Engineer: The target is the divalent-cation tolerance protein CutA from Insolitispirillum peregrinum: MSRQTETDVQILYCTAADQQQALAIGQSLVDARLAACVNILGPMTSIYRWEDKTETSVEVAFIVKTTTECVDLAISLIKNMHSYELPCIVTVPVSGGCGDFLSWIRQSVAR

The starting binder is an antibody Fv, numbered sequentially along each chain: VH: QVQLQESGPGLVKPSETLSLTCTVSGGLEKGSSFSWIRQPPGKGLEWIGYIFVIGVAIYNPSLRSRVTISVDTSKNQFSLKLSSVTAADTAVYYCARERSVYGPSSPRDIIWGQGTMVTVSS VL: DIQMTQSPSSLSASVGDRVTITCQASQDIYLFLNWYQQKPGKAPKLLIYDASRLQTGVPSRFSGSGSGTDFTFTISSLQPEDIATYYCQQYGSVPPTFGLGTKVDIK

The two are predicted to dock like this:
Amino acid sequence: MSRQTETDVQILYCTAADQQQALAIGQSLVDARLAACVNILGPMTSIYRWEDKTETSVEVAFIVKTTTECVDLAISLIKNMHSYELPCIVTVPVSGGCGDFLSWIRQSVAR
Amino acid sequence: QVQLQESGPGLVKPSETLSLTCTVSGGLEKGSSFSWIRQPPGKGLEWIGYIFVIGVAIYNPSLRSRVTISVDTSKNQFSLKLSSVTAADTAVYYCARERSVYGPSSPRDIIWGQGTMVTVSS
Amino acid sequence: DIQMTQSPSSLSASVGDRVTITCQASQDIYLFLNWYQQKPGKAPKLLIYDASRLQTGVPSRFSGSGSGTDFTFTISSLQPEDIATYYCQQYGSVPPTFGLGTKVDIK
Repeated sequence: MSRQTETDVQILYCTAADQQQALAIGQSLVDARLAACVNILGPMTSIYRWEDKTETSVEVAFIVKTTTECVDLAISLIKNMHSYELPCIVTVPVSGGCGDFLSWIRQSVAR
Repeated sequence: QVQLQESGPGLVKPSETLSLTCTVSGGLEKGSSFSWIRQPPGKGLEWIGYIFVIGVAIYNPSLRSRVTISVDTSKNQFSLKLSSVTAADTAVYYCARERSVYGPSSPRDIIWGQGTMVTVSS
Repeated sequence: DIQMTQSPSSLSASVGDRVTITCQASQDIYLFLNWYQQKPGKAPKLLIYDASRLQTGVPSRFSGSGSGTDFTFTISSLQPEDIATYYCQQYGSVPPTFGLGTKVDIK
């Protein structure tokens, strides 16, 4: 069997339409114990293609720190609150890190 | 076509609780948020707070100790309670809905109710 | 709270004139600014969001610009139906806050 290249810790990279939405989603995730913490990184400009045009928009980026077991429920909660029908919610597996911090994440979320 | 309608008593006595309901004719869709905003006569607008369909609310800190916003999905309504009112709470109260849109390039989908006047008087 | 300072408080102009209203935020709000139009007895109507993006169905004579703390709203050619009070509103921080409004009249 291959050696583990990942932990059971996940990061969700997400965007929100504005600061109010990012705050509301972040508080809900932590209160529901679906995230250990949420980092709101602040405003950004998004550049993307849609219908053969390059478009720009204004958003707020945020990061969710959680476990593999919580990811599906965390995604569901984010979708239920999000002002976009197609929200940016992507997972990034954590390959390692400070052991005490990873343990704190595991202890902070529901089993 | 979706419409929002505020309802409730137009006259409230000082120290009592102001209660308003906003009925959303098209229903309460997930991803939507619902706001209360007020405008004292001849003055500017003040945001009171908003609530998501799942029941998570965010309030104006200046009103936080006196305000509760709630949602009743079975009745397609969301409500405002403002306790311990004074004459300073006399205003037109608006409800508003922002609906989910496809993505960040989409125009915002915001609808306001017509407003209801609430007078606080002995 | 972020204070929004809107200028002027009122103005009168002729049909066809260019009208400019300014709004200054007490803190950096990036591009998170709305412009609303309110006619007497009516709810506010969103004209511009994200500082410069026109809402669907809003005539192109309305425009907005600026970022950070200093924002400008322009009516390129004033029409009789544009008589209203105009408000800026920031949503870069909680709570969202409004300017005190600019009343626009026709001479």

Where does it sit?

Analyst: Every structure and binding verdict here comes from prediction, not measurement. CDR-H3 pairs its backbone with target Ser83, Glu85 and Leu86 and reaches the aromatic Tyr48 and Trp50. CDR-H2 covers target Gln20, Ala24 and Met81, while CDR-L1 lies over target Pro43 and Val58.

Engineer: Should heavy-chain Y50H and F52I with light-chain L31Y be considered a gain-of-binding mutant?

Analyst: No, it is predicted to lose binding heavily. In the parent, meaning the best design so far, heavy-chain Tyr50 hydrogen-bonds to target Gln20, heavy-chain Phe52 rests on target Ala24 and Met81, and light-chain Leu31 meets target Val58. The mutant has no reliable pose to show which change hurts.

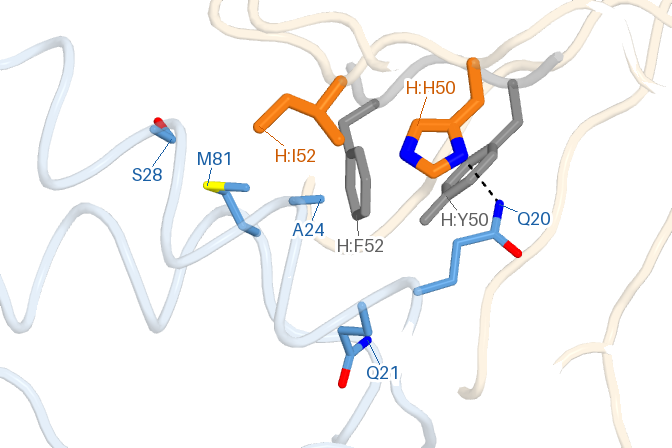
Heavy-chain F52I and Y50H near target Gln20, Ala24 and Met81, with old side chains gray, new ones orange and target residues blue. The close-ups each come from a single predicted structure, whose polar contacts are dashed; the text follows the consensus of the predictions, so the two can differ.

Engineer: Tell me what heavy-chain I58M and P104I do to affinity.

Analyst: They lower predicted affinity. The parent's Ile58 touches target Ala24, and its Pro104 nestles against target Tyr48, Glu59 and Tyr84. Losing that compact ring may spoil the fit of CDR-H3, but the mutant's placement is too uncertain to tell.

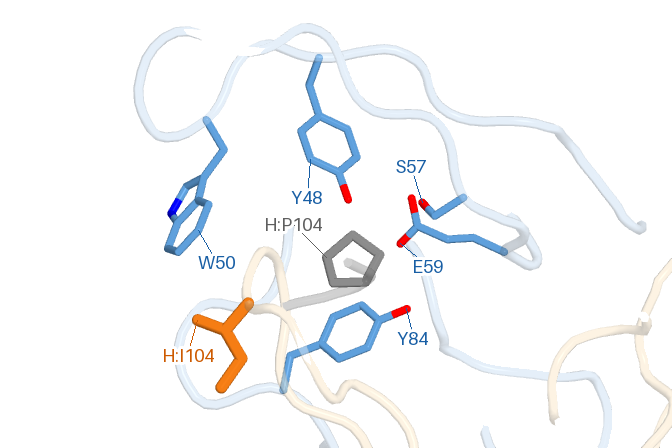
Heavy-chain P104I laid onto the parent's pose, near target Tyr48, Glu59 and Tyr84.

Engineer: Does heavy-chain P104H with light-chain P96N improve or worsen binding?

Analyst: It worsens predicted binding. Polar residues replace two prolines, one against target Tyr48, Glu59 and Tyr84, the other against target Gln20. Both loops might become more flexible, though the new contacts cannot be placed dependably.

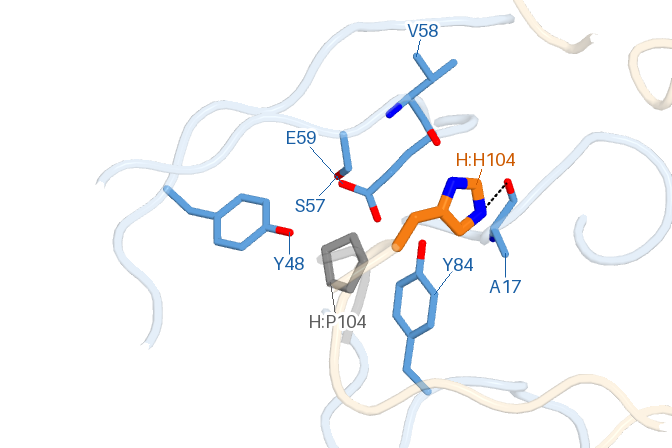
Heavy-chain P104H beside target Tyr48, Glu59 and Tyr84.

Engineer: Predict the outcome of heavy-chain G103L and light-chain F32Y on complex formation.

Analyst: Complex formation is predicted to be disfavoured. Heavy-chain Gly103 only grazes target Tyr84, whereas light-chain Phe32 sits among target Asp18, Pro43, Val58 and Val60. Both substitutions add bulk, but without a trustworthy pose, crowding is only a guess.

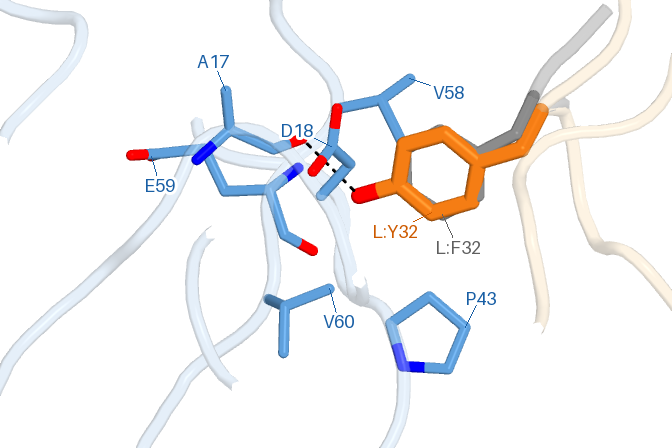
Light-chain F32Y among target Asp18, Pro43, Val58 and Val60.

Engineer: With heavy-chain Y50N alone, would the binder hold on more firmly?

Analyst: Yes, more firmly in the prediction, so this becomes the parent. Tyr50 in CDR-H2 leans on target Gln20 and hydrogen-bonds to its backbone, while the smaller asparagine hardly reaches it. Lost contact does not explain a gain; perhaps the extra room lets neighbouring loops settle.

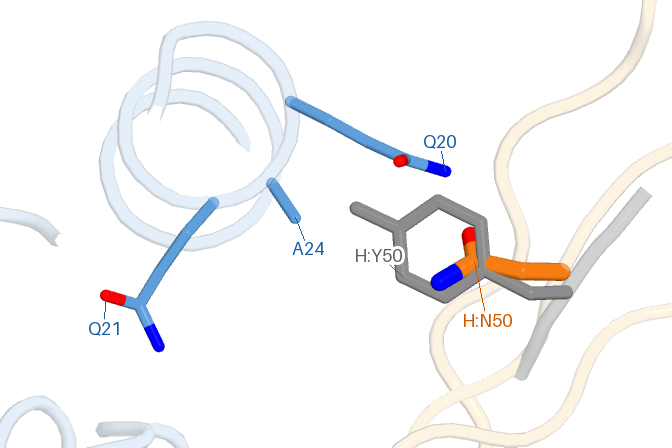
Heavy-chain Y50N beside target Gln20, Gln21 and Ala24.

Engineer: Do heavy-chain G31N and S100D with light-chain P96V count as a gain of binding?

Analyst: No, as a predicted loss. Heavy-chain Asn31 trades a backbone bond with target Asn80 for bonds to His82 and Ser83, and light-chain Val96 meets target Gln20. However, heavy-chain Asp100 loses serine's bond to target His82, and backbone bonds from CDR-H3 to target Ser83, Glu85 and Leu86 break, which plausibly outweighs the gains.

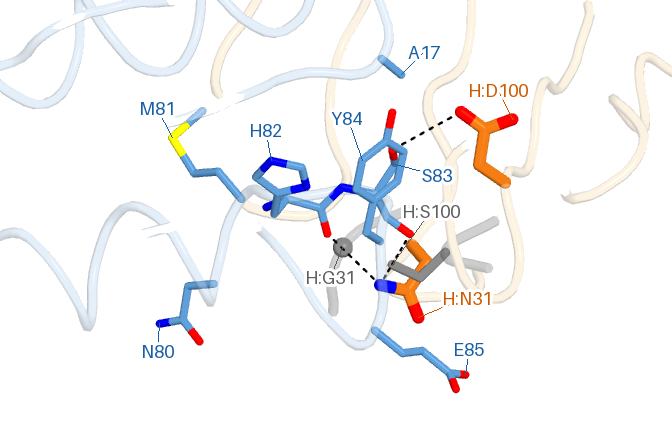
Heavy-chain G31N and S100D near target Asn80, His82 and Ser83.

Engineer: What do heavy-chain G31F and S100L with light-chain Y91R do to affinity?

Analyst: They lower computed affinity sharply. Bulky hydrophobic groups replace small residues facing the target backbone around Asn80 and His82, and arginine replaces a light-chain ring near target Asp18. No credible pose emerges to separate their effects.

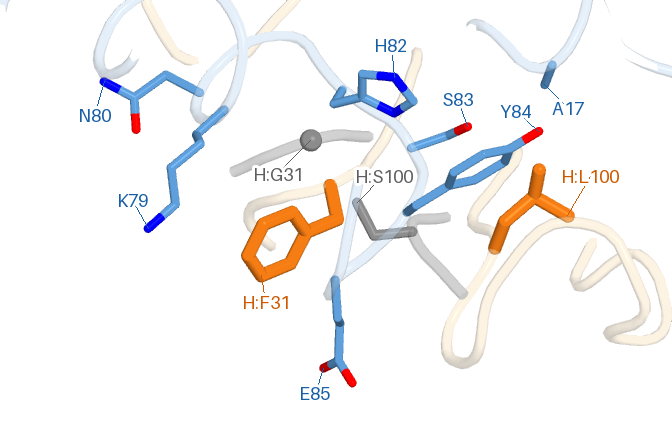
Heavy-chain G31F and S100L near target Asn80, His82 and Tyr84.

Engineer: Can you tell me whether heavy-chain V101A with light-chain S93N and P95S improves or worsens binding?

Analyst: It improves predicted binding, and all three carry forward. Heavy-chain Ala101 loses valine's backbone bonds to target Ser83 and Glu85. Light-chain Asn93 newly brushes target Gln19 and Gln20, while position 95 still makes no steady contact. Packing shifts elsewhere, with heavy-chain Phe52 gaining target Gln21 and heavy-chain Tyr102 gaining target Glu85, but these mixed changes offer no clear explanation.

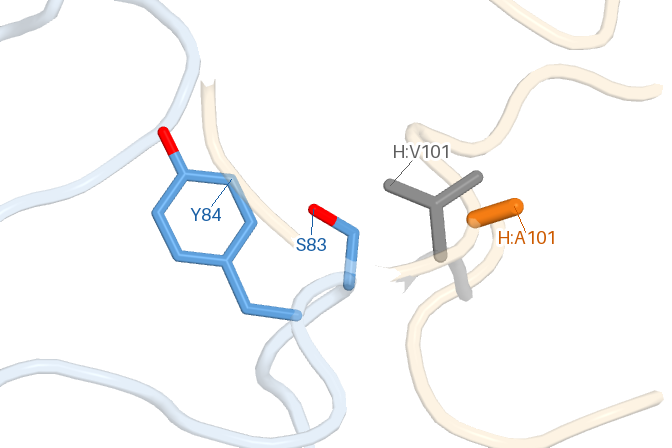
Heavy-chain V101A beside target Ser83 and Tyr84.

Engineer: How would heavy-chain S105D with light-chain D50L and Y91F affect complex formation?

Analyst: It is predicted to be essentially unaffected, so the parent stays. Heavy-chain Asp105 gives up serine's hydrogen bonds to target Tyr48 and approaches the like-charged Glu55. Light-chain Leu50 and Phe91 make closer contact with target Val58 and Asp18 respectively, which may compensate.

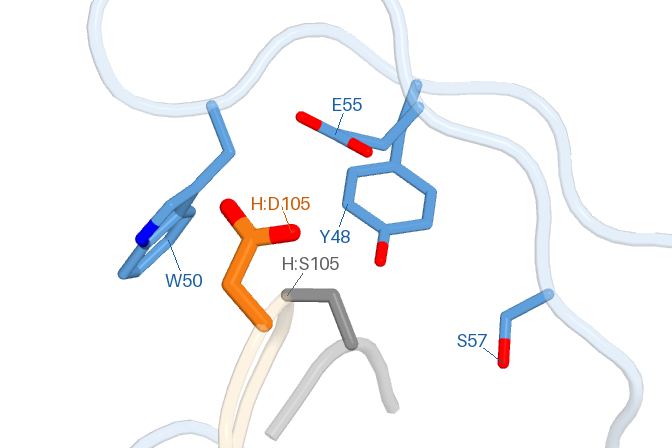
Heavy-chain S105D near target Tyr48, Trp50 and Glu55.

Engineer: Would heavy-chain G31S with light-chain Y30I and L31F give a firmer hold?

Analyst: No, the modelled hold is weaker. Light-chain Tyr30 spans target Pro43, Met44 and Val58 and hydrogen-bonds to Thr45, whereas isoleucine keeps only Pro43. Contacts at the other two positions change little, so the missing ring and hydroxyl are the likeliest cause, though not an isolated one.

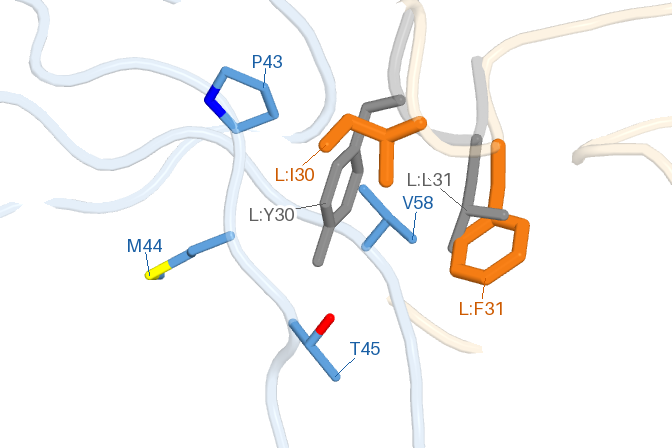
Light-chain Y30I and L31F near target Pro43, Met44, Thr45 and Val58.

Engineer: Is heavy-chain S100A with light-chain L31P and F32Y a gain-of-binding mutant?

Analyst: No, it is expected to lose binding. Heavy-chain Ala100 shifts from target Tyr84 to Ser83, and light-chain Pro31 keeps target Val58. Light-chain Tyr32 bonds to the backbone of target Ala17 and Val58 but leaves Val60. The cost may lie elsewhere: heavy-chain Arg108 loses its salt bridge to target Asp18, and heavy-chain Ser105 loses a bond to target Tyr48.

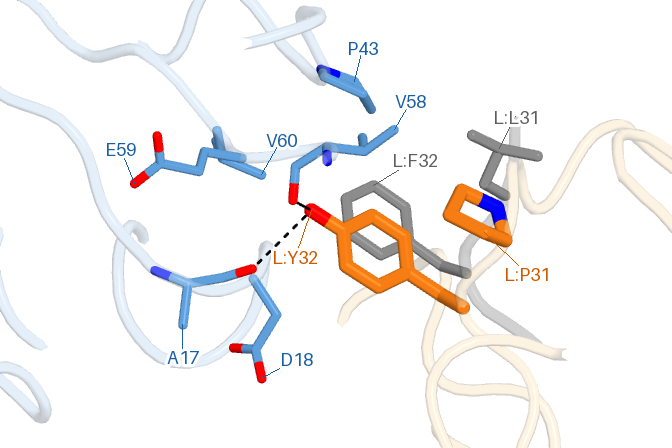
Light-chain F32Y and L31P near target Ala17, Val58 and Val60.

Engineer: Tell me what heavy-chain G103L, P104S and S105T do to affinity.

Analyst: They leave predicted affinity about unchanged and are not kept. Ser104 gives up proline's packing against target Tyr48, Glu59 and Tyr84, and Thr105 loses the bonds to Tyr48. However, Leu103 reaches target Tyr48, Trp50 and Leu86 as glycine cannot, suggesting that a neighbouring position can take over this hydrophobic patch.

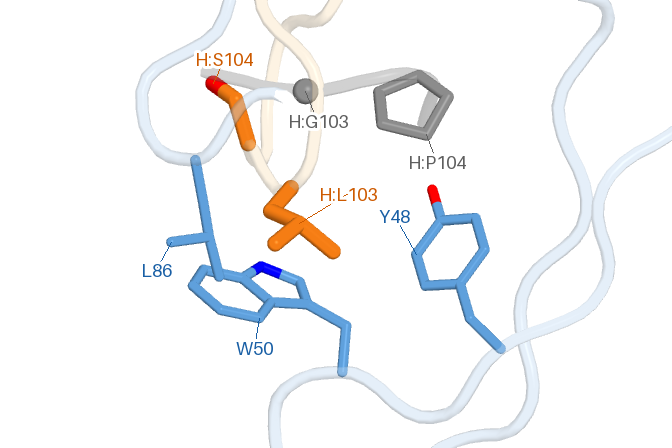
Heavy-chain P104S and G103L near target Tyr48, Trp50 and Leu86, with the parent laid onto the new pose.

Engineer: Do heavy-chain S100D and G103P with light-chain L31M improve or worsen binding?

Analyst: They worsen modelled binding. Heavy-chain Pro103 gains target Tyr48 and Trp50, and light-chain Met31 adds target Pro43. But heavy-chain Asp100 leaves target Tyr84 and sits near the acidic Asp18, while CDR-H2 loses contacts with target Gln20, Gln21 and Ala24. Charge repulsion may contribute.

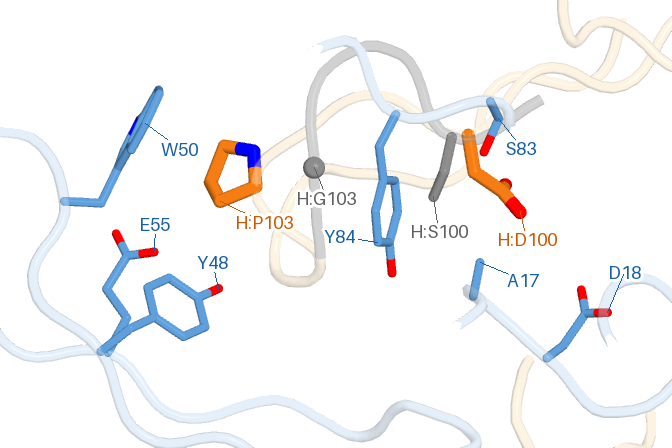
Heavy-chain S100D and G103P near target Asp18, Tyr48, Trp50 and Ser83.

Engineer: Predict the effect of heavy-chain G31Y alone on complex formation.

Analyst: It is predicted to be disfavoured. This CDR-H1 glycine lies lightly along target Gln21 and Asn80 through Ser83, whereas tyrosine settles against His82 alone. Having no side chain probably lets the loop approach closely, consistent with the losses in mutants carrying asparagine, phenylalanine or serine here.

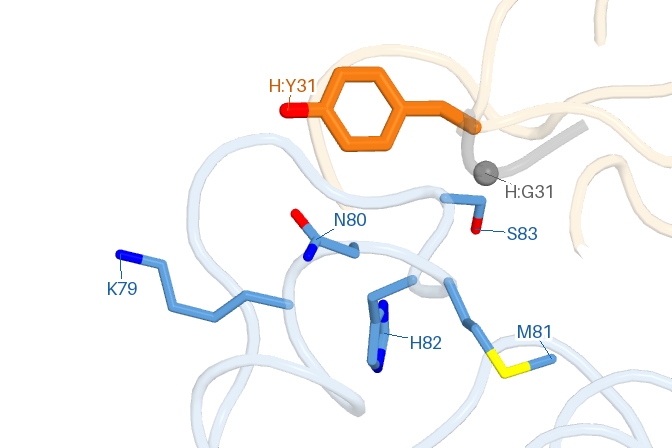
Heavy-chain G31Y beside target Asn80, Met81, His82 and Ser83.

Engineer: With the heavy-chain reversion N50Y, would the binder hold more firmly?

Analyst: No, about as firmly as before in the prediction, so Asn50 stays. Both residues hydrogen-bond to target Gln20, and tyrosine adds packing. The pose shifts, with CDR-H2 trading contacts at target Gln21 and Ala24 for Ser28, Asn80 and Met81. Asparagine's earlier advantage seems to depend on the surrounding sequence.

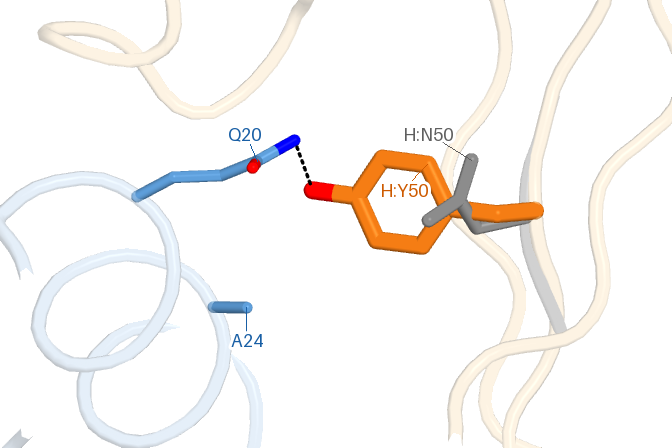
Heavy-chain N50Y near target Gln20 and Ala24, with the parent laid onto the new pose.

Engineer: Should heavy-chain N50Y and S100R with light-chain D50Q be considered a gain-of-binding mutant?

Analyst: Yes, it gains predicted binding and becomes the parent. Where serine only rests on target Tyr84, heavy-chain Arg100 stretches along Ser83 to Glu85 and bonds to the backbone of target Lys79 and His82. Arginine's long, donor-rich side chain suits exposed carbonyls at a helix end. Light-chain Gln50 bonds to the backbone of target Val58, which aspartate only skims. Since the reversion alone looks neutral, the gain probably involves one or both of these.

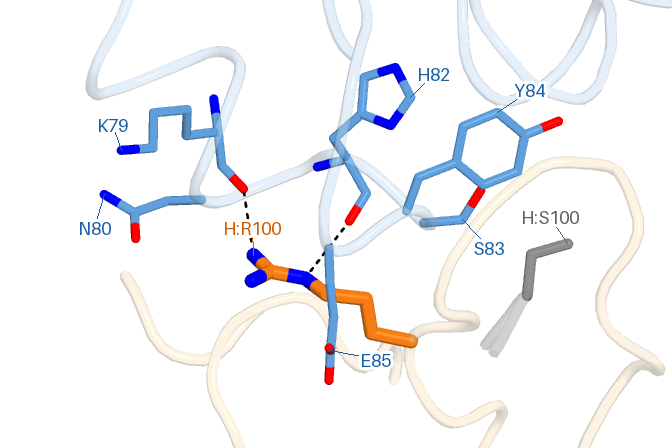
Heavy-chain S100R near target Lys79, His82 and Glu85, with the previous parent laid onto the new pose.

Engineer: What happens to affinity with heavy-chain F52M and P104S plus light-chain G92S?

Analyst: Predicted affinity falls steeply. In the parent, heavy-chain Phe52 covers target Met81, heavy-chain Pro104 fits against target Tyr48, Glu59 and Tyr84, and light-chain Gly92 skims target Gln19 and Leu23. Here P104S has no Leu103 to compensate, which may matter, but the mutant cannot be positioned reliably.

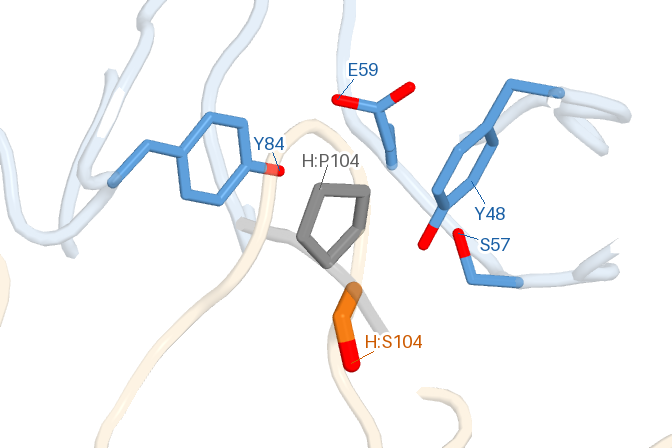
Heavy-chain P104S beside target Tyr48, Glu59 and Tyr84.

Engineer: Does heavy-chain S106E with light-chain P96S improve or worsen binding?

Analyst: It improves predicted binding, and both are kept. Light-chain Ser96 hydrogen-bonds to target Gln20, which proline scarcely reaches. That glutamine also gains a bond with the light-chain Asn93 backbone while losing one with heavy-chain Tyr50. Heavy-chain Glu106 merely comes within reach of target Trp50, though heavy-chain Arg108 gains a salt bridge to target Asp18. Either substitution could be responsible.

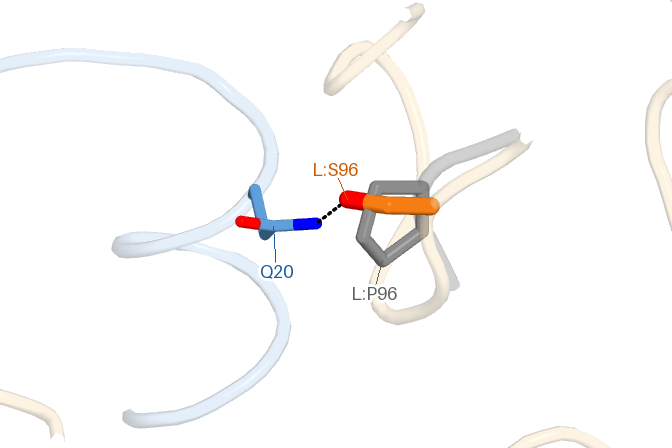
Light-chain P96S beside target Gln20.

Engineer: Which design is best overall?

Analyst: That mutant, whose sequence is: VH: QVQLQESGPGLVKPSETLSLTCTVSGGLEKGSSFSWIRQPPGKGLEWIGYIFVIGVAIYNPSLRSRVTISVDTSKNQFSLKLSSVTAADTAVYYCARERRAYGPSEPRDIIWGQGTMVTVSS VL: DIQMTQSPSSLSASVGDRVTITCQASQDIYLFLNWYQQKPGKAPKLLIYQASRLQTGVPSRFSGSGSGTDFTFTISSLQPEDIATYYCQQYGNVSSTFGLGTKVDIK

It carries heavy-chain S100R, V101A and S106E and light-chain D50Q, S93N, P95S and P96S, with heavy-chain Tyr50 restored. Its predicted binding is far better than the starting design's, although confidence in the interface is only moderate.

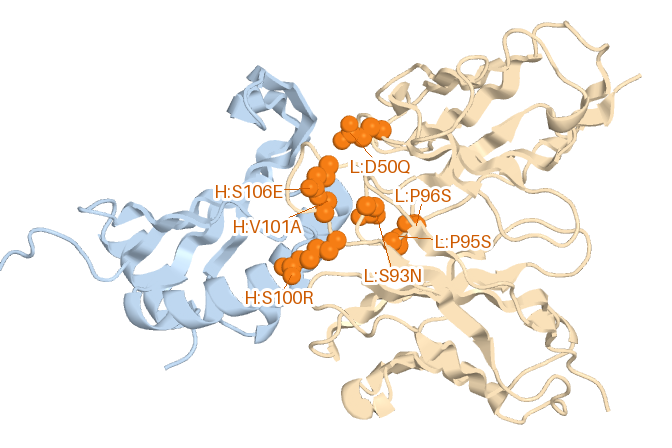
The whole final complex, with the target pale blue, the binder pale orange and side chains that differ from the start as orange spheres.

Engineer: What does this target want from a binder?

Analyst: The predictions favour a CDR-H3 that pairs with the backbone of target Ser83 to Leu86, with a long hydrogen-bond donor at heavy-chain 100, a small residue at 101 and an aromatic at 102. Target Tyr48 suits nonpolar cover and a small hydroxyl, supplied by heavy-chain Pro104 and Ser105. Target Met81 takes hydrophobic packing from heavy-chain Phe52, Ile54 and Val56, and target Asp18 pairs with heavy-chain Arg108.

On the light chain, they favour aromatic Tyr30 and Phe32 around target Pro43, an amide at position 50 for the backbone of target Val58, and small polar CDR-L3 residues around target Gln20.

They disfavour bulk at heavy-chain 31, aspartate at heavy-chain 100, replacing heavy-chain Phe52, and removing heavy-chain Pro104 without substitute packing. Mutants carrying light-chain Y30I or F32Y also fare worse. Most of these preferences come from combined substitutions, so the evidence is stronger for the combinations than for any single residue.